Client: The target is an AlpA family transcriptional regulator from Pseudomonas, possibly just one domain of it. Its sequence is: MDFIHTDSPPIFLLRLRDVMDRVGLRSSAIYQSVQRGTFPKPIRLGDSASVAWLDQEVDAWLRTRLMSRPPNPPPRKRRLKGGHEGGQIND

My starting antibody Fv is: VH: QVQLKQSGPGLVQPSQSLSITCTVSGFPLAGYHFHWVRQSPGKGLEWLGVILTNGVKKYNTPFTSRLSINKDNSKSQVFFKMNSLQSNDTAIYYCARAKATDPFRMDYWGQGTLVTVSA VL: DILLTQSPVILSVSPGERVSFSCRASQSIRTNLHWYQQRTNGSPRLLIKYASLSMSGIPSRFSGSGSGTDFTLSINSVESEDIADYYCQQVLELPFTFGAGTKLELK

The predicted pose of the binder on its target:
């Protein structure tokens, strides 16, 4: 019988580099989004200036992007005035 | 101070429609997602659907044909409408908010609206 | 849909005792589980997010643990204000689902 070690807790803390790699944003975009309340706030590690993000919150943010994807636009309609068109095809 | 105030209790006849308005204060409605959850003796707490910050809606499958969630950011109101109610739709209906960063976490709830569908 | 089974249905304890609430998921949800408190005539109140993370303002006597399929909410010294129903909720996938609840009452 093989002995399998299953003790690892899930990795739930992400440092800035990890967040950048996972979400595909540069650090300035991440911090701007934190300031605007559109990206999870980091937590402090101990009493230092070091910070990390909760994996669960970054994952929720990523999953939110998939959940927020609008449905395909409706078929194109004749425009009555200048402005936005309906029926644009997403690709 | 964050508040979600729901329109009052309702008595609904079978096959009629239910409408509830959730009016929020203490925060801008546009920056949040809004869920609807009901609570009944038969099924307990049951997630019904959500309207996201950008207006995208997700409904629990059994309710897709008869549920409509809308909002008006300028009035700070979220609207819940459900058609074709039957006696097993008797429940307390709640609106609940979630921050833009996390629609999976309902941090504040309305007071609930008791809806009774006559047998 | 992911089913959540809470046990026991009722917990009867004396003030000051430690209590634990169990929630079991029908499949692994990792740490995608929240705990709520609902007092009589009240709305649900989020206590613990993501299995173990306390919401701001929640008394330190409340704690959560677990991952995968087995989760526990604990109160290390029950107070009379803790009399309520307690629910778990999974948030791994839609539709979100809730356990049937555990009622906490004092002897």
């Amino acid at each position: 019988m093989d002995f399998i070690h299953t003790d690892s807790p899930p990795i739930f803390l992400l440092r800035l580099r990890d967040v950048m790699d996972r979400v595909g944003l540069r650090s300035s975009a991440i911090y701007q989004s934190v300031q605007r309340g559109t990206f999870p706030k980091p937590i402090r590690l101990g009493d230092s200036a070091s910070v990390a993000w909760l994996d669960q919150e970054v994952d929720a943010w990523l999953r939110t992007r998939l959940m927020s994807r609008p449905p395909n636009p409706p078929p194109r309609k004749r425009r009555l005035k200048g402005g936005h068109e309906g029926g644009q095809i997403n690709d | 101070q964050v508040q979600l105030k729901q329109s009052g209790p309702g008595l609904v006849q079978p096959s009629q429609s239910l409408s509830i308005t959730c009016t929020v204060s203490g925060f801008p409605l546009a920056g949040y997602h809004f869920h609807w959850v009901r609570q009944s003796p038969g099924k307990g707490l049951e997630w019904l659907g959500v309207i996201l910050t950008n207006g995208v809606k997700k409904y629990n499958t059994p309710f897709t044909s008869r549920l409509s969630i809308n909002k008006d950011n300028s009035k700070s109101q979220v609207f819940f409408k459900m058609n074709s109610l039957q006696s097993n739709d008797t429940a307390i209906y709640y609106c609940a908010r979630a921050k833009a960063t996390d629609p999976f976490r309902m941090d504040y709830w309305g007071q609930g609206t008791l809806v009774t569908v006559s047998a | 849909d992911i089913l959540l089974t809470q046990s026991p249905v009722i917990l009867s304890v004396s003030p000051g005792e430690r209590v634990s609430f169990s929630c079991r998921a029908s499949q692994s949800i990792r740490t995608n589980l929240h705990w709520y408190q609902q007092r009589t005539n009240g709305s649900p109140r989020l206590l613990i997010k993501y299995a173990s993370l306390s919401m701001s303002g929640i008394p330190s006597r409340f704690s959560g643990s677990g991952s995968g399929t087995d989760f526990t909410l604990s109160i290390n010294s029950v107070e009379s204000e803790d009399i309520a129903d307690y629910y778990c909720q999974q948030v791994l996938e839609l539709p979100f689902t809730f356990g049937a609840g555990t009622k906490l009452e004092l002897k």

Where does it sit?

Consultant: Mainly along a target helix running from Gln56 to Ser68, and on the loops around Phe39 and Pro70. Numbering is sequential along each chain, with no antibody scheme. Every structure and outcome here is computed, and none is measured.

Client: Is the candidate with heavy-chain F104H + light-chain R30Y + Y50W predicted to bind more strongly than the start?

Consultant: No, much more weakly. Heavy-chain Phe104 originally lies against the target's Ala60, Arg63 and Met67, and light-chain Tyr50 against its Gln56, while light-chain Arg30 has no steady partner. The candidate has no reliable placement. Polar histidine may cover that patch poorly, but the substitutions cannot be judged separately.

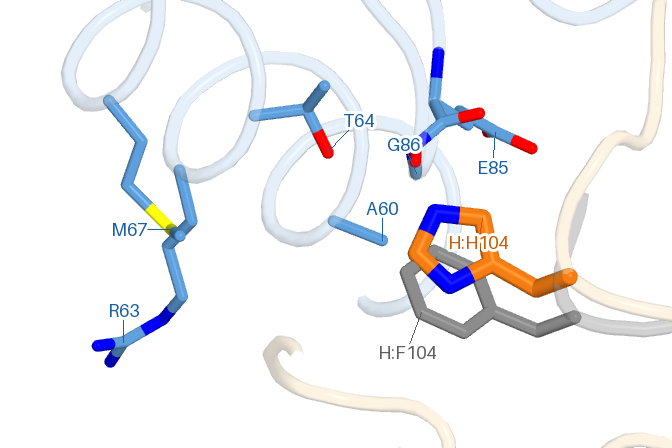
Heavy-chain F104H, with the old side chain gray, the new one orange, and target residues including Ala60, Arg63 and Met67 blue. The close-ups each come from a single predicted structure, whose polar contacts are dashed; the text goes by what most predictions agree on, which may be fewer bonds.

Client: Good or bad for binding: light-chain T31L + Y50L?

Consultant: Very bad, by prediction. In the parent sequence, meaning the best so far, light-chain Thr31 only grazes the target's Pro10 and Gln56. Leucine removes the light-chain Tyr50 ring beside that glutamine, which may matter, but the complex is too uncertain to show new contacts.

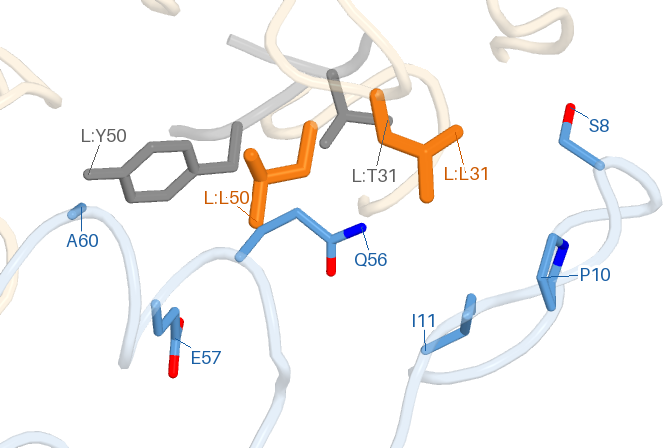
Light-chain T31L + Y50L near the target's Pro10, Ile11 and Gln56.

Client: What happens to binding with light-chain R30Y + Y50N?

Consultant: It is predicted to deteriorate sharply. The ring against the target's Gln56 is again gone, and no dependable arrangement emerges. Replacing light-chain Tyr50 is common to these candidates, which makes it a suspect, though it never changes alone.

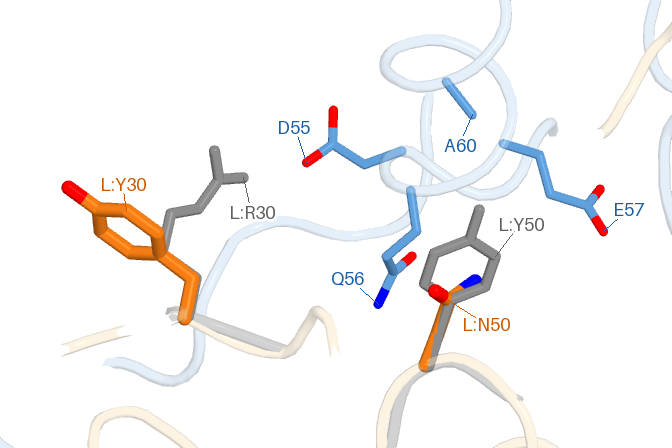
Light-chain R30Y + Y50N laid onto the parent's pose, near the target's Gln56, Glu57 and Ala60.

Client: Would you anticipate weaker binding from heavy-chain P103R + light-chain L53N + V91L?

Consultant: Yes, far weaker binding is expected. Heavy-chain Pro103 rests on the target's Thr64 and Met67, light-chain Leu53 skims its Leu54, and the light-chain Val91 backbone hydrogen-bonds to its Arg63. A long, charged arginine may not fit where proline sits, but without a trustworthy pose that is conjecture.

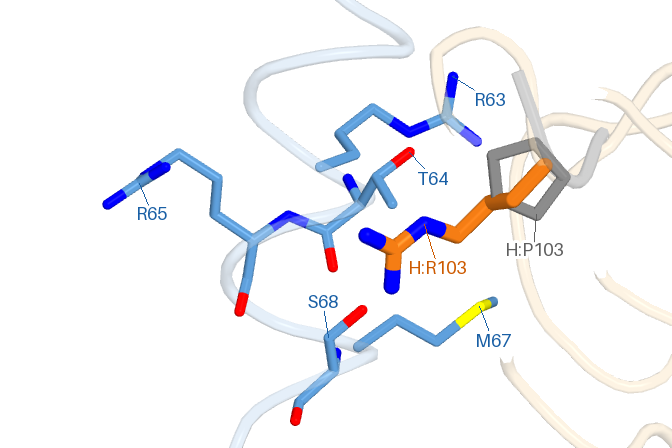
Heavy-chain P103R laid onto the parent's pose, beside the target's Arg63, Thr64 and Met67.

Client: If heavy-chain L52I + light-chain N32E + L53W were the only differences, would binding remain the same?

Consultant: Yes, roughly, in the prediction, so the parent sequence stays. Heavy-chain Ile52 touches the target's Met67 and Ser68 as leucine does, and light-chain Trp53 makes fuller contact, with its Ile11 and Leu54. Light-chain Glu32 turns a hydrogen bond with the target's Arg63 into a salt bridge, but lies near its Asp59. The pose shifts, and light-chain Arg30 approaches that same arginine. These like-charge pairings may cancel the gains.

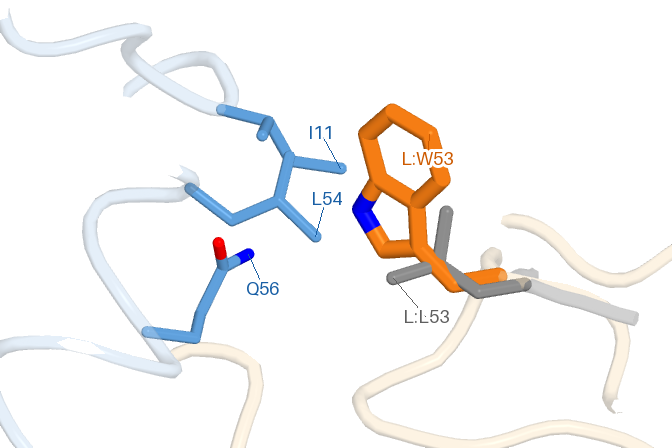
Light-chain L53W with the target's Ile11, Leu54 and Gln56.

Client: Does heavy-chain H33Y + D102K make a stronger binder than the parent sequence?

Consultant: No, it is modelled as far weaker. Heavy-chain His33 and Asp102 only brush the target's Thr64 and Ala60, respectively, and the candidate cannot be placed reliably. Such light contacts do not explain the loss, though added bulk or reversed charge might.

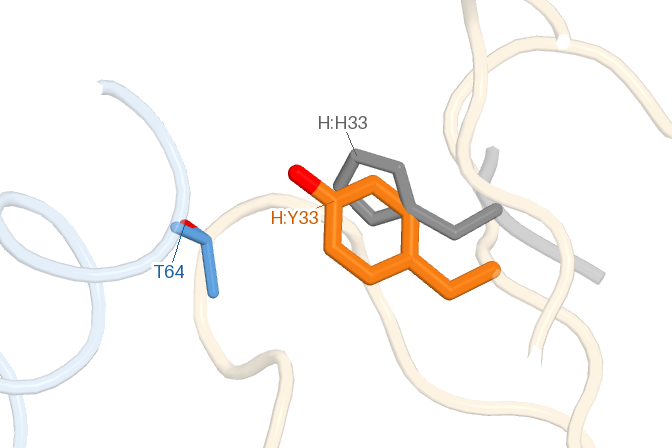
Heavy-chain H33Y beside the target's Thr64.

Client: Is heavy-chain T101P + P103V good or bad for binding?

Consultant: Very good, by prediction, and it becomes the parent sequence. The pose shifts: heavy-chain Pro101 meets the target's Gly37, Thr38 and Phe39, where threonine covers Thr38 through Pro40. Heavy-chain Val103 keeps the contacts with the target's Thr64 and Met67, and both new residues hydrogen-bond to that threonine through their backbones. Valine has the backbone NH that proline lacks, a plausible advantage, but neither substitution earns the credit alone.

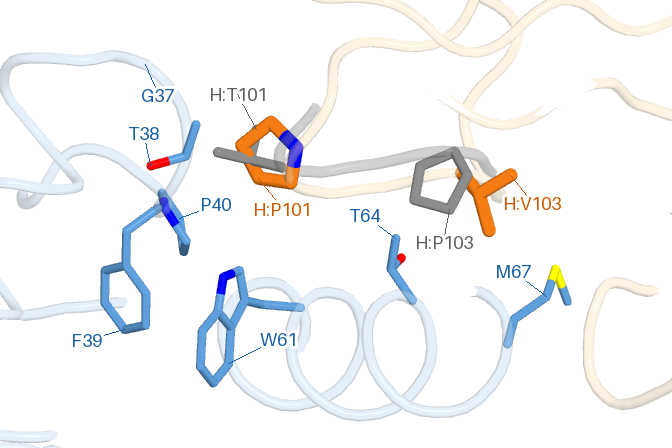
Heavy-chain T101P + P103V with the target's Gly37 to Pro40, Thr64 and Met67.

Client: How does binding respond to light-chain N32R + Y50E + S52M?

Consultant: It is expected to decline. Light-chain Arg32 gains a salt bridge with the target's Asp59, but puts a positive charge beside its Arg63 in place of a hydrogen bond. Light-chain Glu50 still meets the target's Gln56, and light-chain residue 52 moves from its Pro9 to Pro10 and Ile11. Heavy-chain Pro101 switches its backbone bond from the target's Thr64 to Trp61. Repulsion between the arginines is one possible cause.

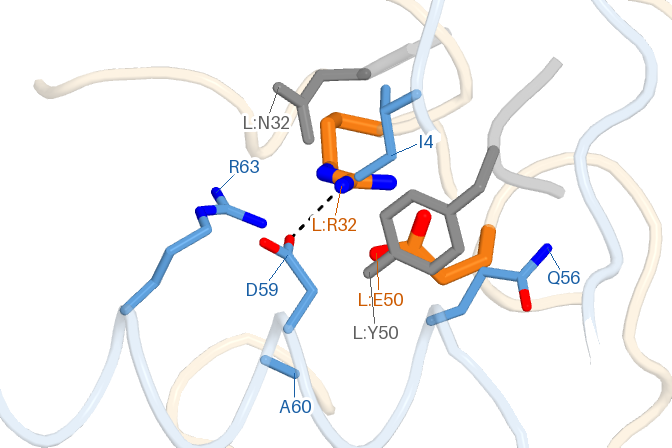
Light-chain N32R + Y50E near the target's Gln56, Asp59 and Arg63.

Client: Would you expect heavy-chain K58R + P101Y + light-chain V91T to bind less well?

Consultant: No, better binding is expected, and this becomes the parent sequence. Heavy-chain Arg58 keeps lysine's contact with the target's Met67 and adds hydrogen bonds to the backbone there and at Arg69, a job suited to its branched donor group. Heavy-chain Tyr101 loses proline's bond to the target's Thr64 but spreads across Gly37 through Pro40. Light-chain Thr91 retains the backbone bond to the target's Arg63, and light-chain Arg30 gains a salt bridge with its Asp59.

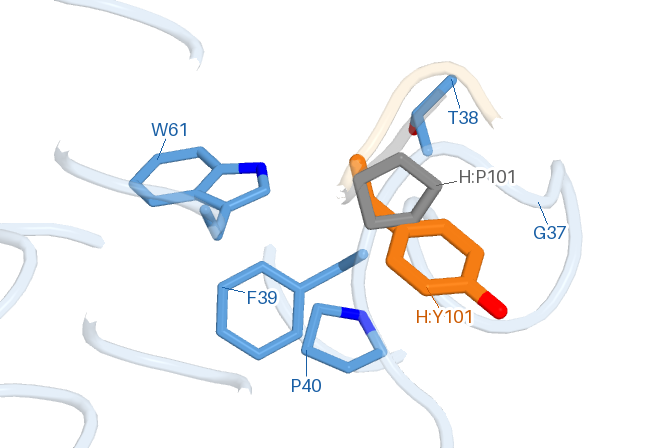
Heavy-chain P101Y with the target's Gly37 to Pro40 and Trp61.

Client: Would binding stay the same with just heavy-chain F104Q + light-chain N32Y?

Consultant: No, predicted binding decreases. Heavy-chain Gln104 hardly reaches the target's Ala60 and Arg63 and loses Met67. Light-chain Tyr32 hydrogen-bonds to the target's Asp59 and merely leans on Arg63. Heavy-chain Tyr101 gains a backbone bond to the target's Thor64, apparently too little to offset the lost packing and the lost bond to arginine.

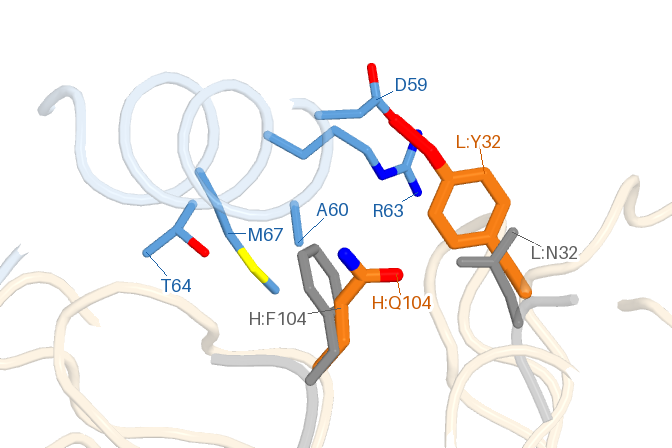
Heavy-chain F104Q + light-chain N32Y with the target's Asp59, Ala60, Arg63 and Met67.

Client: Is heavy-chain N54T + Y101F + F104N stronger than the parent sequence?

Consultant: No, its computed binding is much weaker. Heavy-chain Thr54 loses asparagine's bond to the target's Ser68 backbone, and heavy-chain Asn104 only grazes its Ala60. Light-chain Asn32 and Thr91 release the target's Arg63, and the light-chain Arg30 salt bridge breaks. Heavy-chain Phe101 keeps most loop contacts and adds the target's Trp61, so the other substitutions seem likelier causes.

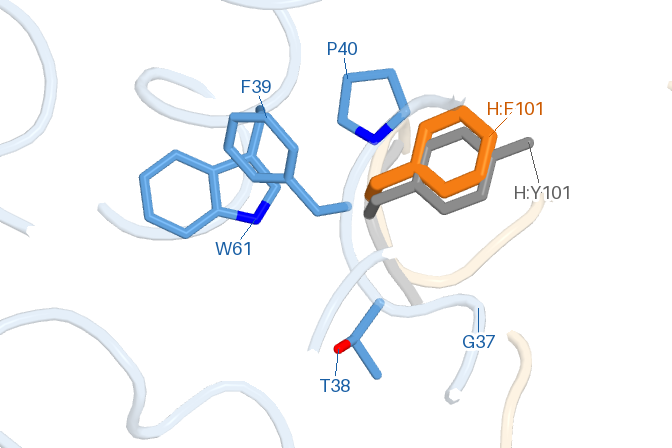
Heavy-chain Y101F against the target's Gly37 to Pro40 and Trp61.

Client: Good or bad: heavy-chain R58H + light-chain T91V + L92Y?

Consultant: Neither; predicted binding is about level, and the parent sequence stays. Heavy-chain His58 still touches and hydrogen-bonds to the target's Met67, though the bond to its Arg69 goes. Light-chain Val91 and Tyr92 hold the target's Arg63 through their backbones, which may explain the tolerance. Light-chain Arg30 loses both its attraction to the target's Asp59 and its repulsion from Arg63.

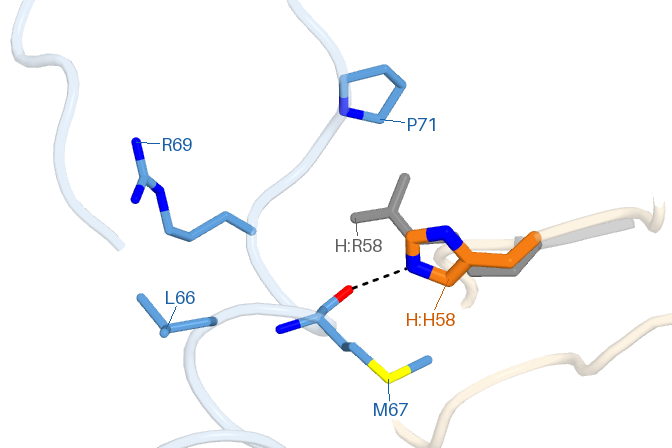
Heavy-chain R58H near the target's Leu66, Met67 and Arg69.

Client: What happens when the antibody carries heavy-chain L52D + light-chain Y50W?

Consultant: Modelled binding deteriorates. Heavy-chain Asp52 trades leucine's packing against the target's Met67 and Ser68 for a hydrogen bond to that serine. Light-chain Trp50 extends beyond the target's Gln56 to Glu57 and Ala60. Putting a charge at a nonpolar contact may be costly, although the tryptophan could also contribute.

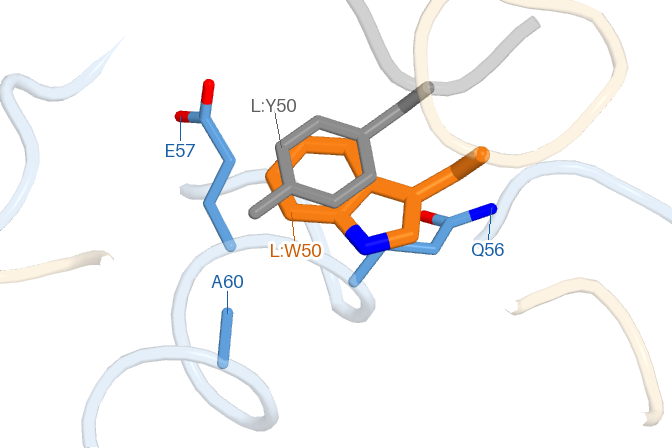
Light-chain Y50W with the target's Gln56, Glu57 and Ala60.

Client: Would you anticipate poorer binding from heavy-chain R58K + Y101P?

Consultant: Yes, weaker binding is predicted. Heavy-chain Lys58 touches the target's Met67 without arginine's hydrogen bonds, and heavy-chain Pro101 covers only its Thr38 and Phe39. These reversions leave light-chain Thr91 in place, suggesting that the heavy-chain pair drives the earlier gain, without showing which matters more.

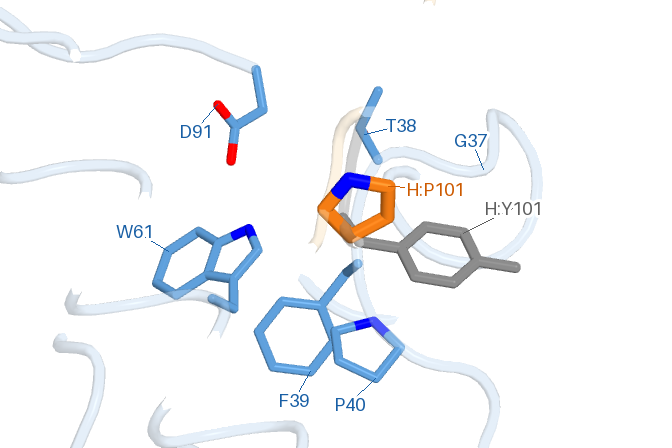
Heavy-chain Y101P beside the target's Gly37 to Pro40 and Trp61.

Client: With only heavy-chain H33L + Y101H + light-chain Y50L changed, would binding hold steady?

Consultant: No, it is predicted to fall. Heavy-chain Leu33 remains marginal at the target's Thr64. Heavy-chain His101 gives up the target's Gly37 for packing and a backbone bond with Trp61, and light-chain Leu50 still meets its Gln56. Light-chain Thr31 and Gly66 even gain contacts, so the contacts offer no clear explanation.

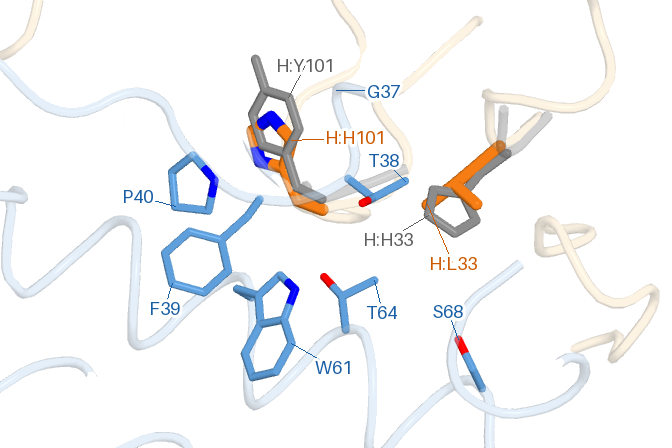
Heavy-chain Y101H + H33L with the target's Gly37 to Pro40, Trp61 and Thr64.

Client: Which design comes out best overall?

Consultant: The one carrying heavy-chain K58R + T101Y + P103V + light-chain V91T relative to the start. It is predicted to bind far better, with a confidently modelled interface. Its sequence is: VH: QVQLKQSGPGLVQPSQSLSITCTVSGFPLAGYHFHWVRQSPGKGLEWLGVILTNGVKRYNTPFTSRLSINKDNSKSQVFFKMNSLQSNDTAIYYCARAKAYDVFRMDYWGQGTLVTVSA VL: DILLTQSPVILSVSPGERVSFSCRASQSIRTNLHWYQQRTNGSPRLLIKYASLSMSGIPSRFSGSGSGTDFTLSINSVESEDIADYYCQQTLELPFTFGAGTKLELK

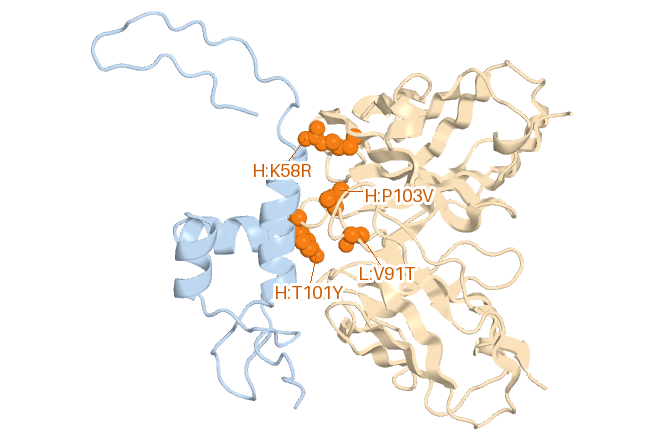
The whole final complex, with the target pale blue, the antibody pale orange and side chains that differ from the start as orange spheres.

Client: What does this target want from a binder?

Consultant: The predictions favor nonpolar cover around the target's Met67, from heavy-chain Leu52, Val103 and Phe104 and light-chain Leu94 and Phe96. They favor tyrosine at heavy-chain 101 across the target's Gly37 to Pro40 loop, and a backbone bond from heavy-chain 103 to its Thr64. Hydrogen bonds to the target's backbone come from heavy-chain Asn54 and Arg58, with histidine apparently tolerated at 58.

The target's Arg63 is held by neutral light-chain Asn32 and the backbones of light-chain 91 and 92, where side chains have some latitude. Light-chain Arg30 and Lys49 pair with the target's Asp59 and Glu57, and light-chain Tyr50 covers its Gln56.

The predictions discourage polar residues at heavy-chain 104, aspartate at heavy-chain 52, arginine at heavy-chain 103 or light-chain 32, and replacing light-chain Tyr50 or heavy-chain His33. Each of these substitutions appears alongside others, so those cautions remain inferences.